The target is a protein from Enterococcaceae that contains an RNA 2-O ribose methyltransferase substrate binding domain.

Target sequence: MKRIESLTNQWVKDTKKLHKKKYRDLTNKFIIEGEHSVQEAIESHADIDVIVTTDEGIETYQSLLDDINEDNLVIVPDAILKQLSELPTPQKIIAVMNKQEESQSLGRKMLVLDTVQDPGNVGTMIRTADAAGYDQVILGEGCADVYQSKVQRALQGSQFHVSILTNVNLIQWINEVKEKNIVTIATALDETAMSYTEIGEQSSVAIVMGNEGQGVSQNILTLVDKKVYIPMKGKAESLNVAVAAGIVMFEI

The site is formed by helices, strands and loops in the target's N-terminal region, and the binder is a nanobody (VHH).

Starting binder: QVQLQESGGGLVQAGGSLRLSCAASGRTSSLYIMGWFRQAPGKEREFVAAVFPNTGVTYNADSVKGRFTISRDNAKNTVSLQMNSLKPEDTAVYYCAASRGLEFEPGYFDYWGQGTQVTVSS

Folding the sequences together gives this model.
Amino acid sequence: MKRIESLTNQWVKDTKKLHKKKYRDLTNKFIIEGEHSVQEAIESHADIDVIVTTDEGIETYQSLLDDINEDNLVIVPDAILKQLSELPTPQKIIAVMNKQEESQSLGRKMLVLDTVQDPGNVGTMIRTADAAGYDQVILGEGCADVYQSKVQRALQGSQFHVSILTNVNLIQWINEVKEKNIVTIATALDETAMSYTEIGEQSSVAIVMGNEGQGVSQNILTLVDKKVYIPMKGKAESLNVAVAAGIVMFEI
Amino acid sequence: QVQLQESGGGLVQAGGSLRLSCAASGRTSSLYIMGWFRQAPGKEREFVAAVFPNTGVTYNADSVKGRFTISRDNAKNTVSLQMNSLKPEDTAVYYCAASRGLEFEPGYFDYWGQGTQVTVSS
């Protein structure tokens, strides 16, 4: 069991850099925070570099840590844990993770994100896809980086339950999906869209959700097999994209 | 706990080539960097080349750029240094090293091999 006591320790400085995309891309490493996310990583046998905790955390998270090799454990003072965290009042457990290889196989039920830029929305949509029984989430170019800590907090470990592809060229990807005879659906508010309730449950499907302000891009709308909308029953003109995704995924 | 084992050192004439190999064992998933340092008699240990095993990104010291090539095995547990166009000033003990951090200074490397002698005769 290793202890690091100095705020100027080089490992602490280098590990903190993982909050920046440049260094995550260079190392294929990222950080997750909190008991739930770390538990999901352990239970899924994810590739954990190291778990970082405090003396209090050893006691608090004892049952979680009992099966962890002491060589994978680093104990730090609260001040150092706070430096490694992006939260003002962090739980006293963090893990440094190695990124998993992205699967090249198509899933059965897939959620596709076209330029979803808010980290909270991306994380929520991944978690909701997991809950709805969707097995793959496709992040197109321009989506928020899935490995940033805000997305990681919002998805609550669901990244270990579903296949995630990042930085995908959506036009090429949708054409490949259509060649496999998988139905492609996008949300849209135009005259040719049908109510989402009219589609029915699909054994295989790709559902495209769009940018928070602009919706699904026009060239994707012309490419997909079907367009759907959620009928508003009140005066609101639209829903948050993550909420809309949840409504559609649980129906289709 | 990572253990490093070098191989491939020896005697070679100037202009010749050698290939060094470093096998890593143990908890290699914690590594950010693997690389090579060298130490000539009477000199300080100096950086030669490094690779980020997770991504394959490489860096070479200016003194060996264009002559030495670091590479990793696809399993990322073996790192090699191909040394071409060797000069007498390349004569040194070459050390494999590995780090859990991003710095190339010798003081920041956590794990070291025993070293292998490379001698370049004129």

Residues are numbered sequentially along each chain, not by an antibody convention. In the starting complex, CDR1 meets target K29, D49, N72 and N98, CDR2 covers target L26 to N28, and CDR3 lies against target Q10, D14, K17 and Y23. All structures, and all judgments of whether a mutation strengthens, weakens or preserves binding, are computed rather than measured. Each mutant is built on and compared with the template, the best design so far.

## Mutant 1: P106A

P106A in CDR3 gives stronger predicted binding and becomes the template. Neither proline nor alanine makes a lasting contact with the target, so the contacts do not explain the gain. Removing proline's backbone constraint may let the loop settle more favorably.

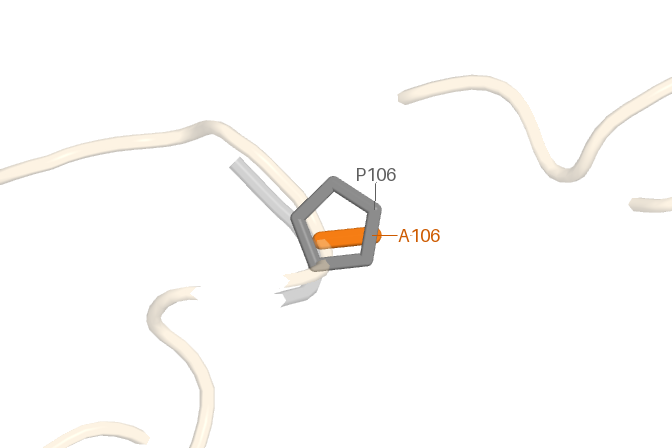
P106A, with the old side chain gray and the new one orange; target residues, blue in close-ups, are too distant to be drawn here. Each close-up shows one of several predicted models, with close polar atoms joined by dashes; the description keeps to bonds found in a majority of the models.

## Mutant 2: F52R and T55R

With F52R and T55R in CDR2, the mutant scores far below the template and is dropped. Binder F52 rests on target L26 and T27, while binder T55 contacts L26 to N28 and hydrogen-bonds to the L26 backbone. The mutant cannot be placed reliably on the target. Two long, charged side chains probably suit this uncharged patch poorly, though their effects cannot be separated.

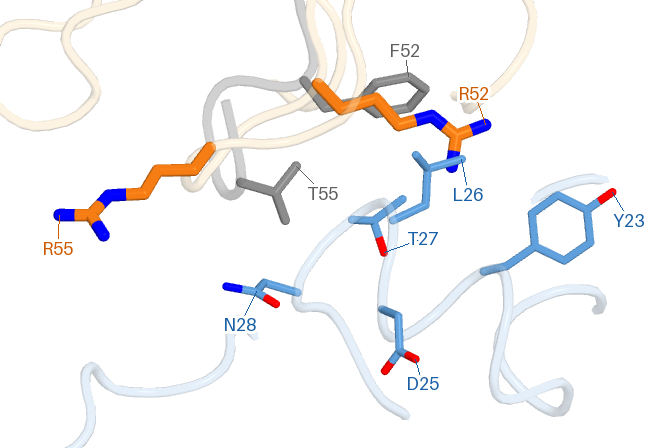
F52R and T55R laid onto the template's pose, near target Y23 and D25 to N28.

## Mutant 3: S30G

S30G in CDR1 makes a poorer predicted binder, so the template stays. Serine and glycine both only graze target K29 and D49, and binder R27 even gains a salt bridge to target D71. The contacts do not account for the loss; added loop flexibility is one possibility.

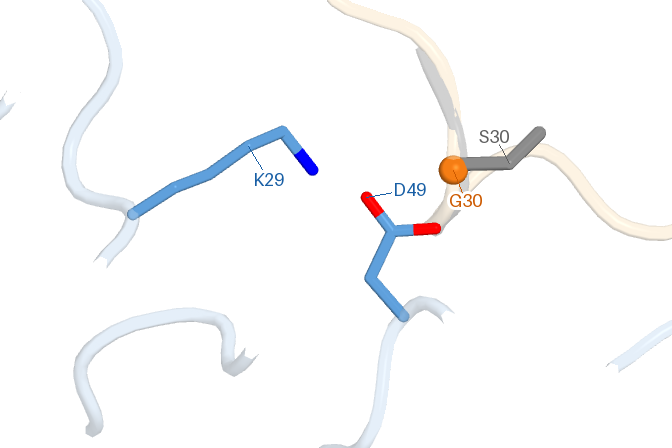
S30G beside target K29 and D49.

## Mutant 4: F52M and E103Y

Combining F52M in CDR2 with E103Y in CDR3 makes predicted binding much weaker, and neither is kept. Methionine replaces the flat ring lying on target L26 and T27. Tyrosine removes a negative charge near target D14 but adds bulk where the glutamate touches target Q10. The resulting binding mode is uncertain, and either mutation could be responsible.

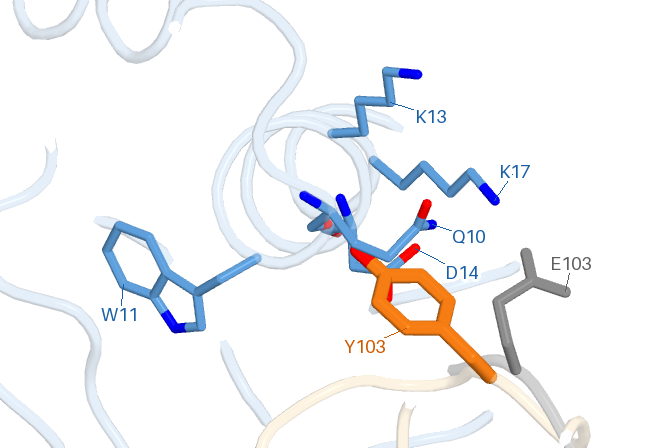
E103Y laid onto the template's pose, with target Q10, W11, K13, D14 and K17.

## Mutant 5: R27S

The CDR1 mutation R27S scores far below the template and is discarded. Binder R27 lies against target N72 and hydrogen-bonds to it, whereas the mutant has no dependable placement. Serine is also polar but is probably too short to supply either contact.

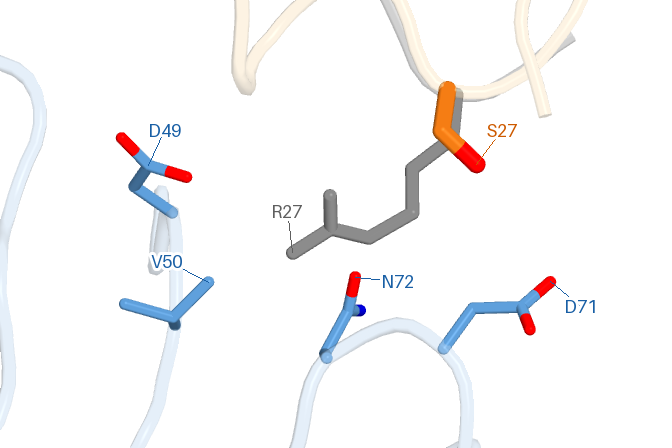
R27S with target D49, V50, D71 and N72.

## Mutant 6: R100G and Y108E

R100G and Y108E, both in CDR3, yield a much poorer predicted binder, leaving the template unchanged. Binder R100 sits near the like-charged target K2, and binder Y108 leans on target Q10. Although that possible repulsion is removed, no well-defined complex emerges. Glycine may loosen the loop, or glutamate may fail to replace the aromatic surface.

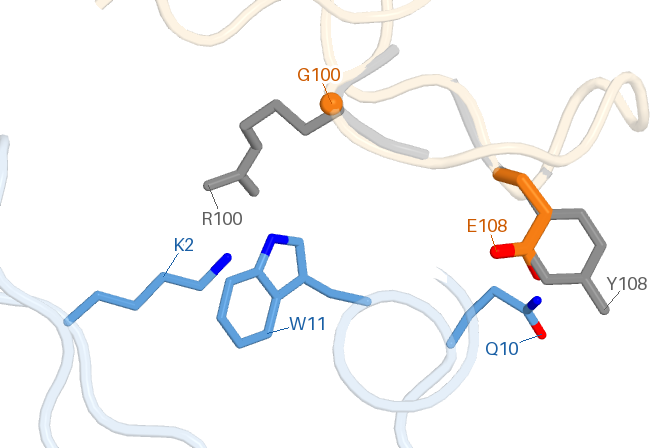
R100G and Y108E laid onto the template's pose, near target K2, Q10 and W11.

## Mutant 7: G101I and Y108R

With G101I and Y108R in CDR3, predicted binding is much weaker, and the pair is set aside. Binder G101 only brushes target D14, and a branched side chain there might crowd the target or distort the loop. Arginine removes the ring that meets target Q10. The mutant's position is unresolved. Both mutants lacking Y108 fare badly, which suggests that the ring matters, but neither isolates it.

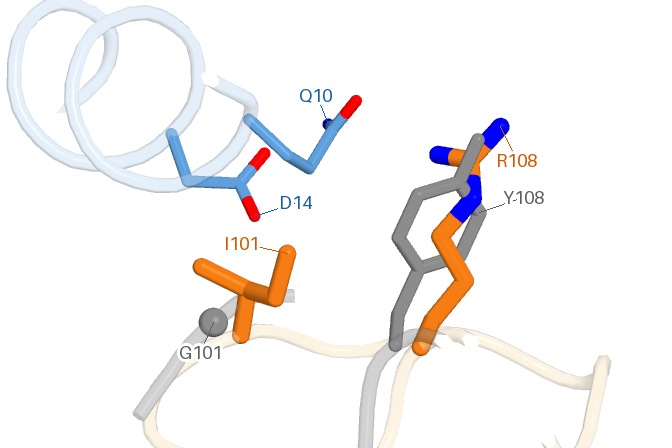
G101I and Y108R laid onto the template's pose, beside target Q10 and D14.

## Mutant 8: L102H

L102H in CDR3 scores far below the template, so leucine stays. Binder L102 nestles against target D14, K17 and Y23, and its backbone hydrogen-bonds to D14. The histidine mutant gives no trustworthy complex. Leucine probably fits the nonpolar parts of the lysine and tyrosine better than a flat, polar imidazole does.

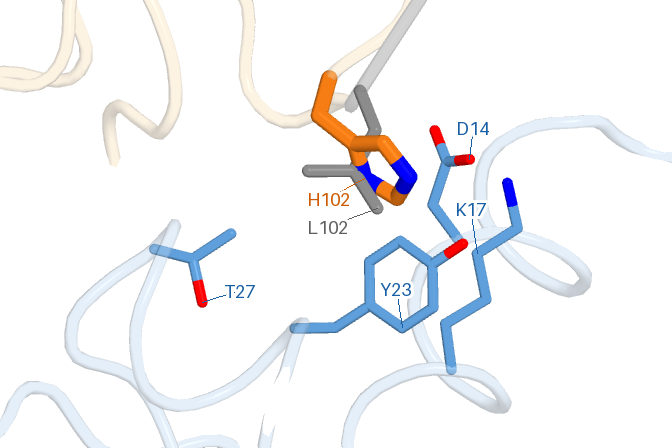
L102H among target D14, K17, Y23 and T27.

## Mutant 9: N54Q

N54Q in CDR2 greatly weakens predicted binding and is not retained. Binder N54 hydrogen-bonds to target N98 and the T27 backbone, and it contacts target N28, bonding to it through its own backbone. With glutamine, the binder's orientation becomes unclear. The amide is preserved, so the extra methylene probably carries it out of register with these partners.

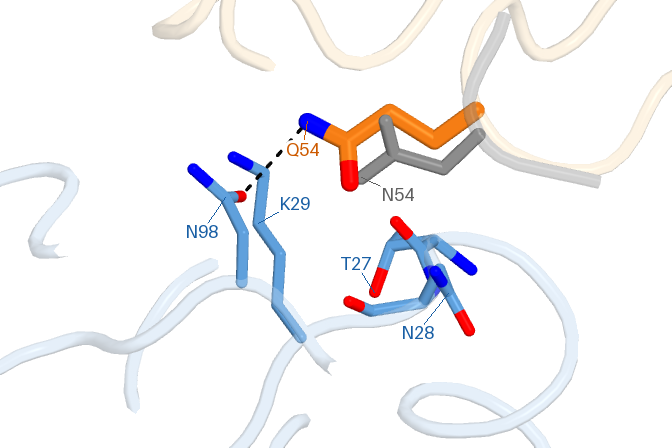
N54Q with target T27, N28, K29 and N98.

## Mutant 10: F52N and N54L

Together, F52N and N54L in CDR2 make a far poorer predicted binder, and the template stands. Asparagine offers less nonpolar surface to target L26 and T27, while leucine cannot form side-chain hydrogen bonds to target T27 or N98. Either mismatch could explain the result, but the mutant is modelled too uncertainly to assign new contacts.

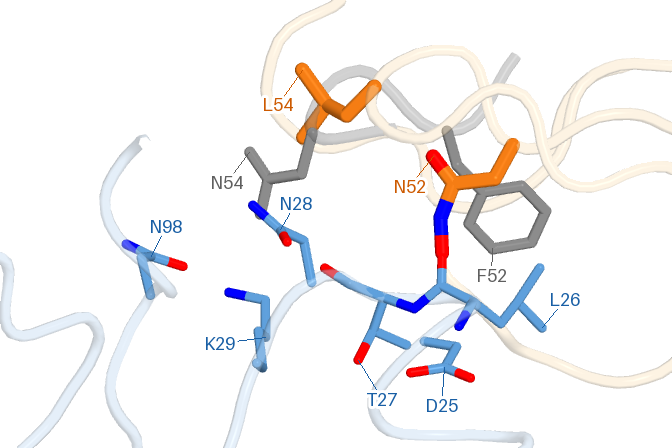
F52N and N54L near target D25 to K29 and N98.

## Mutant 11: S30G and E103Q

Pairing S30G in CDR1 with E103Q in CDR3 makes predicted binding much stronger, and both join P106A in the template. Binder position 30 still only skims target K29 and D49. Binder Q103 keeps the contact with target Q10 and replaces a like-charge encounter with target D14 by a hydrogen bond.

Because S30G alone scores below the same template, the gain most likely comes from E103Q. Glutamine has nearly the shape of glutamate, but its neutral amide can donate a hydrogen bond to a carboxylate.

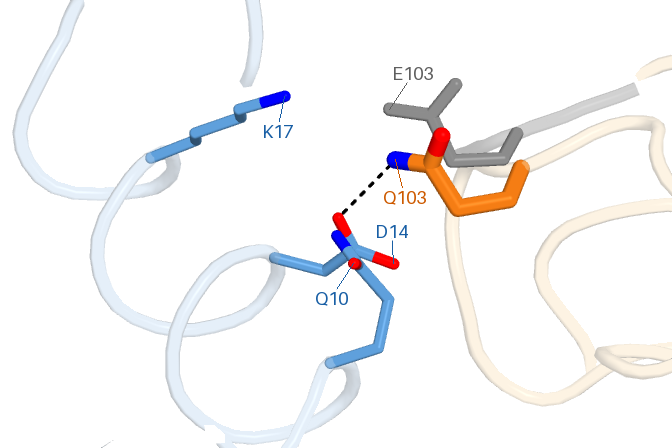
E103Q beside target Q10, D14 and K17.

## Mutant 12: G30V

G30V in CDR1 scores above the template and is carried forward. Valine sits against target D49, which glycine hardly reaches, although binder R27 loses a salt bridge to that same aspartate. The added packing, perhaps with a stiffer loop, appears to outweigh this loss.

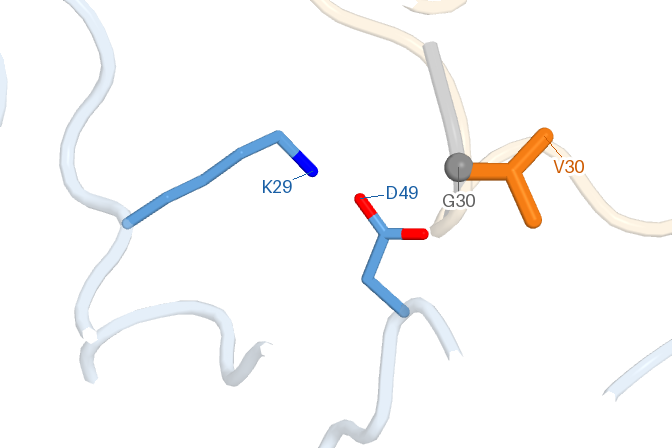
G30V next to target K29 and D49.

## Mutant 13: V30I

V30I leaves predicted binding about the same, and the template keeps valine. Isoleucine contacts target D49 as valine does, and binder R100 gains a salt bridge to D49 without evident benefit. The smaller β-branched residue seems to provide enough packing.

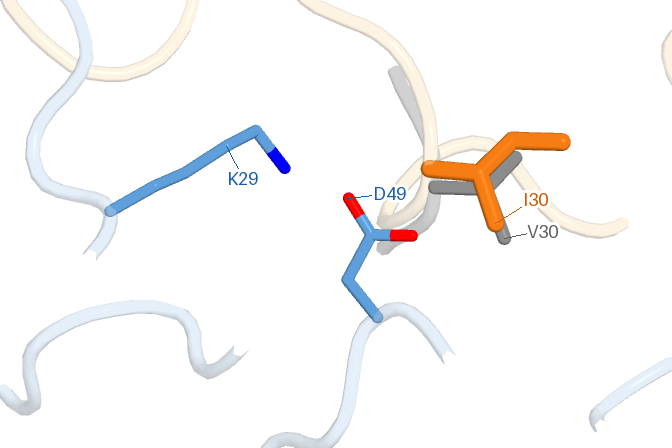
V30I next to target K29 and D49.

## Mutant 14: R27D

R27D in CDR1 produces a much poorer predicted binder and is rejected. Binder R27 lies along target D71 and N72 and hydrogen-bonds to N72, whereas aspartate holds no persistent contact. The binder shifts, losing both the contact of its V30 with target D49 and the backbone hydrogen bond of its N54 to target N28. Repulsion from target D49 and D71 may contribute, but neutral serine also fares badly here, so lost reach probably matters too.

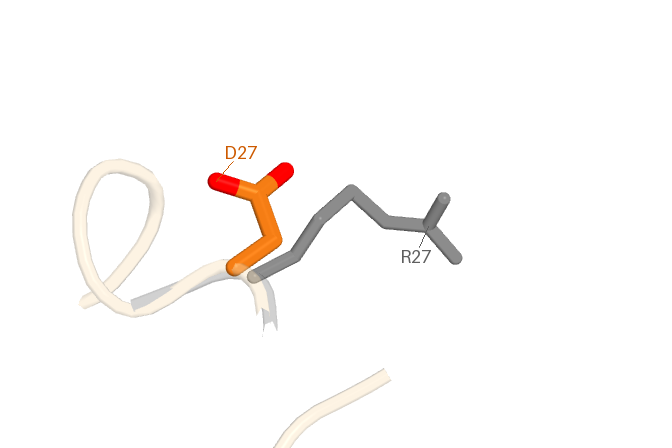
R27D, with the template laid onto the mutant's pose and no target residue near enough to be drawn.

## The final design

The best design is mutant 12, which carries S30V, E103Q and P106A relative to the start. It is a far better predicted binder than the starting nanobody, and its interface is modelled with confidence.

Final binder: QVQLQESGGGLVQAGGSLRLSCAASGRTSVLYIMGWFRQAPGKEREFVAAVFPNTGVTYNADSVKGRFTISRDNAKNTVSLQMNSLKPEDTAVYYCAASRGLQFEAGYFDYWGQGTQVTVSS

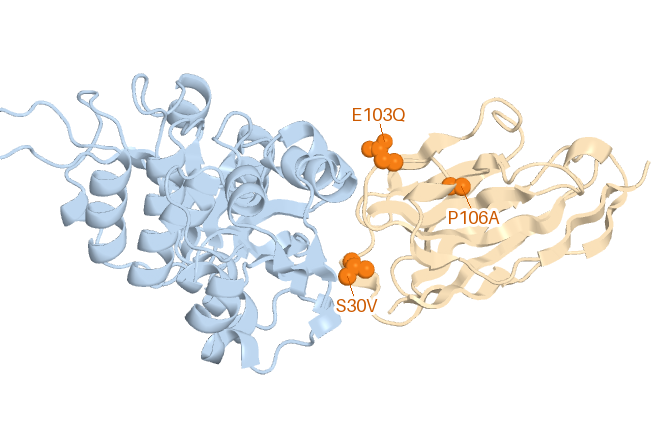
The final complex, with the target pale blue, the binder pale orange and the side chains that differ from the start as orange spheres.

In CDR1, the predictions favor a long, hydrogen-bonding arginine at 27 for target D71 and N72, and valine or isoleucine at 30 against target D49. In CDR2, they favor the short amide of N54 for target T27, N28 and N98. Aromatic F52 and small, polar T55 cover target L26 and T27, though both are mutated only in pairs. Binder S29, Y32 and V57 also make contacts but are untested.

In CDR3, the predictions favor aliphatic L102 against target K17 and Y23, a neutral amide at 103 for target D14, alanine over proline at 106, and probably the Y108 ring on target Q10. They disfavor a short or acidic residue at binder position 27, glycine at 30, paired arginines at 52 and 55, a longer amide at 54, histidine at 102 and a negative charge at 103.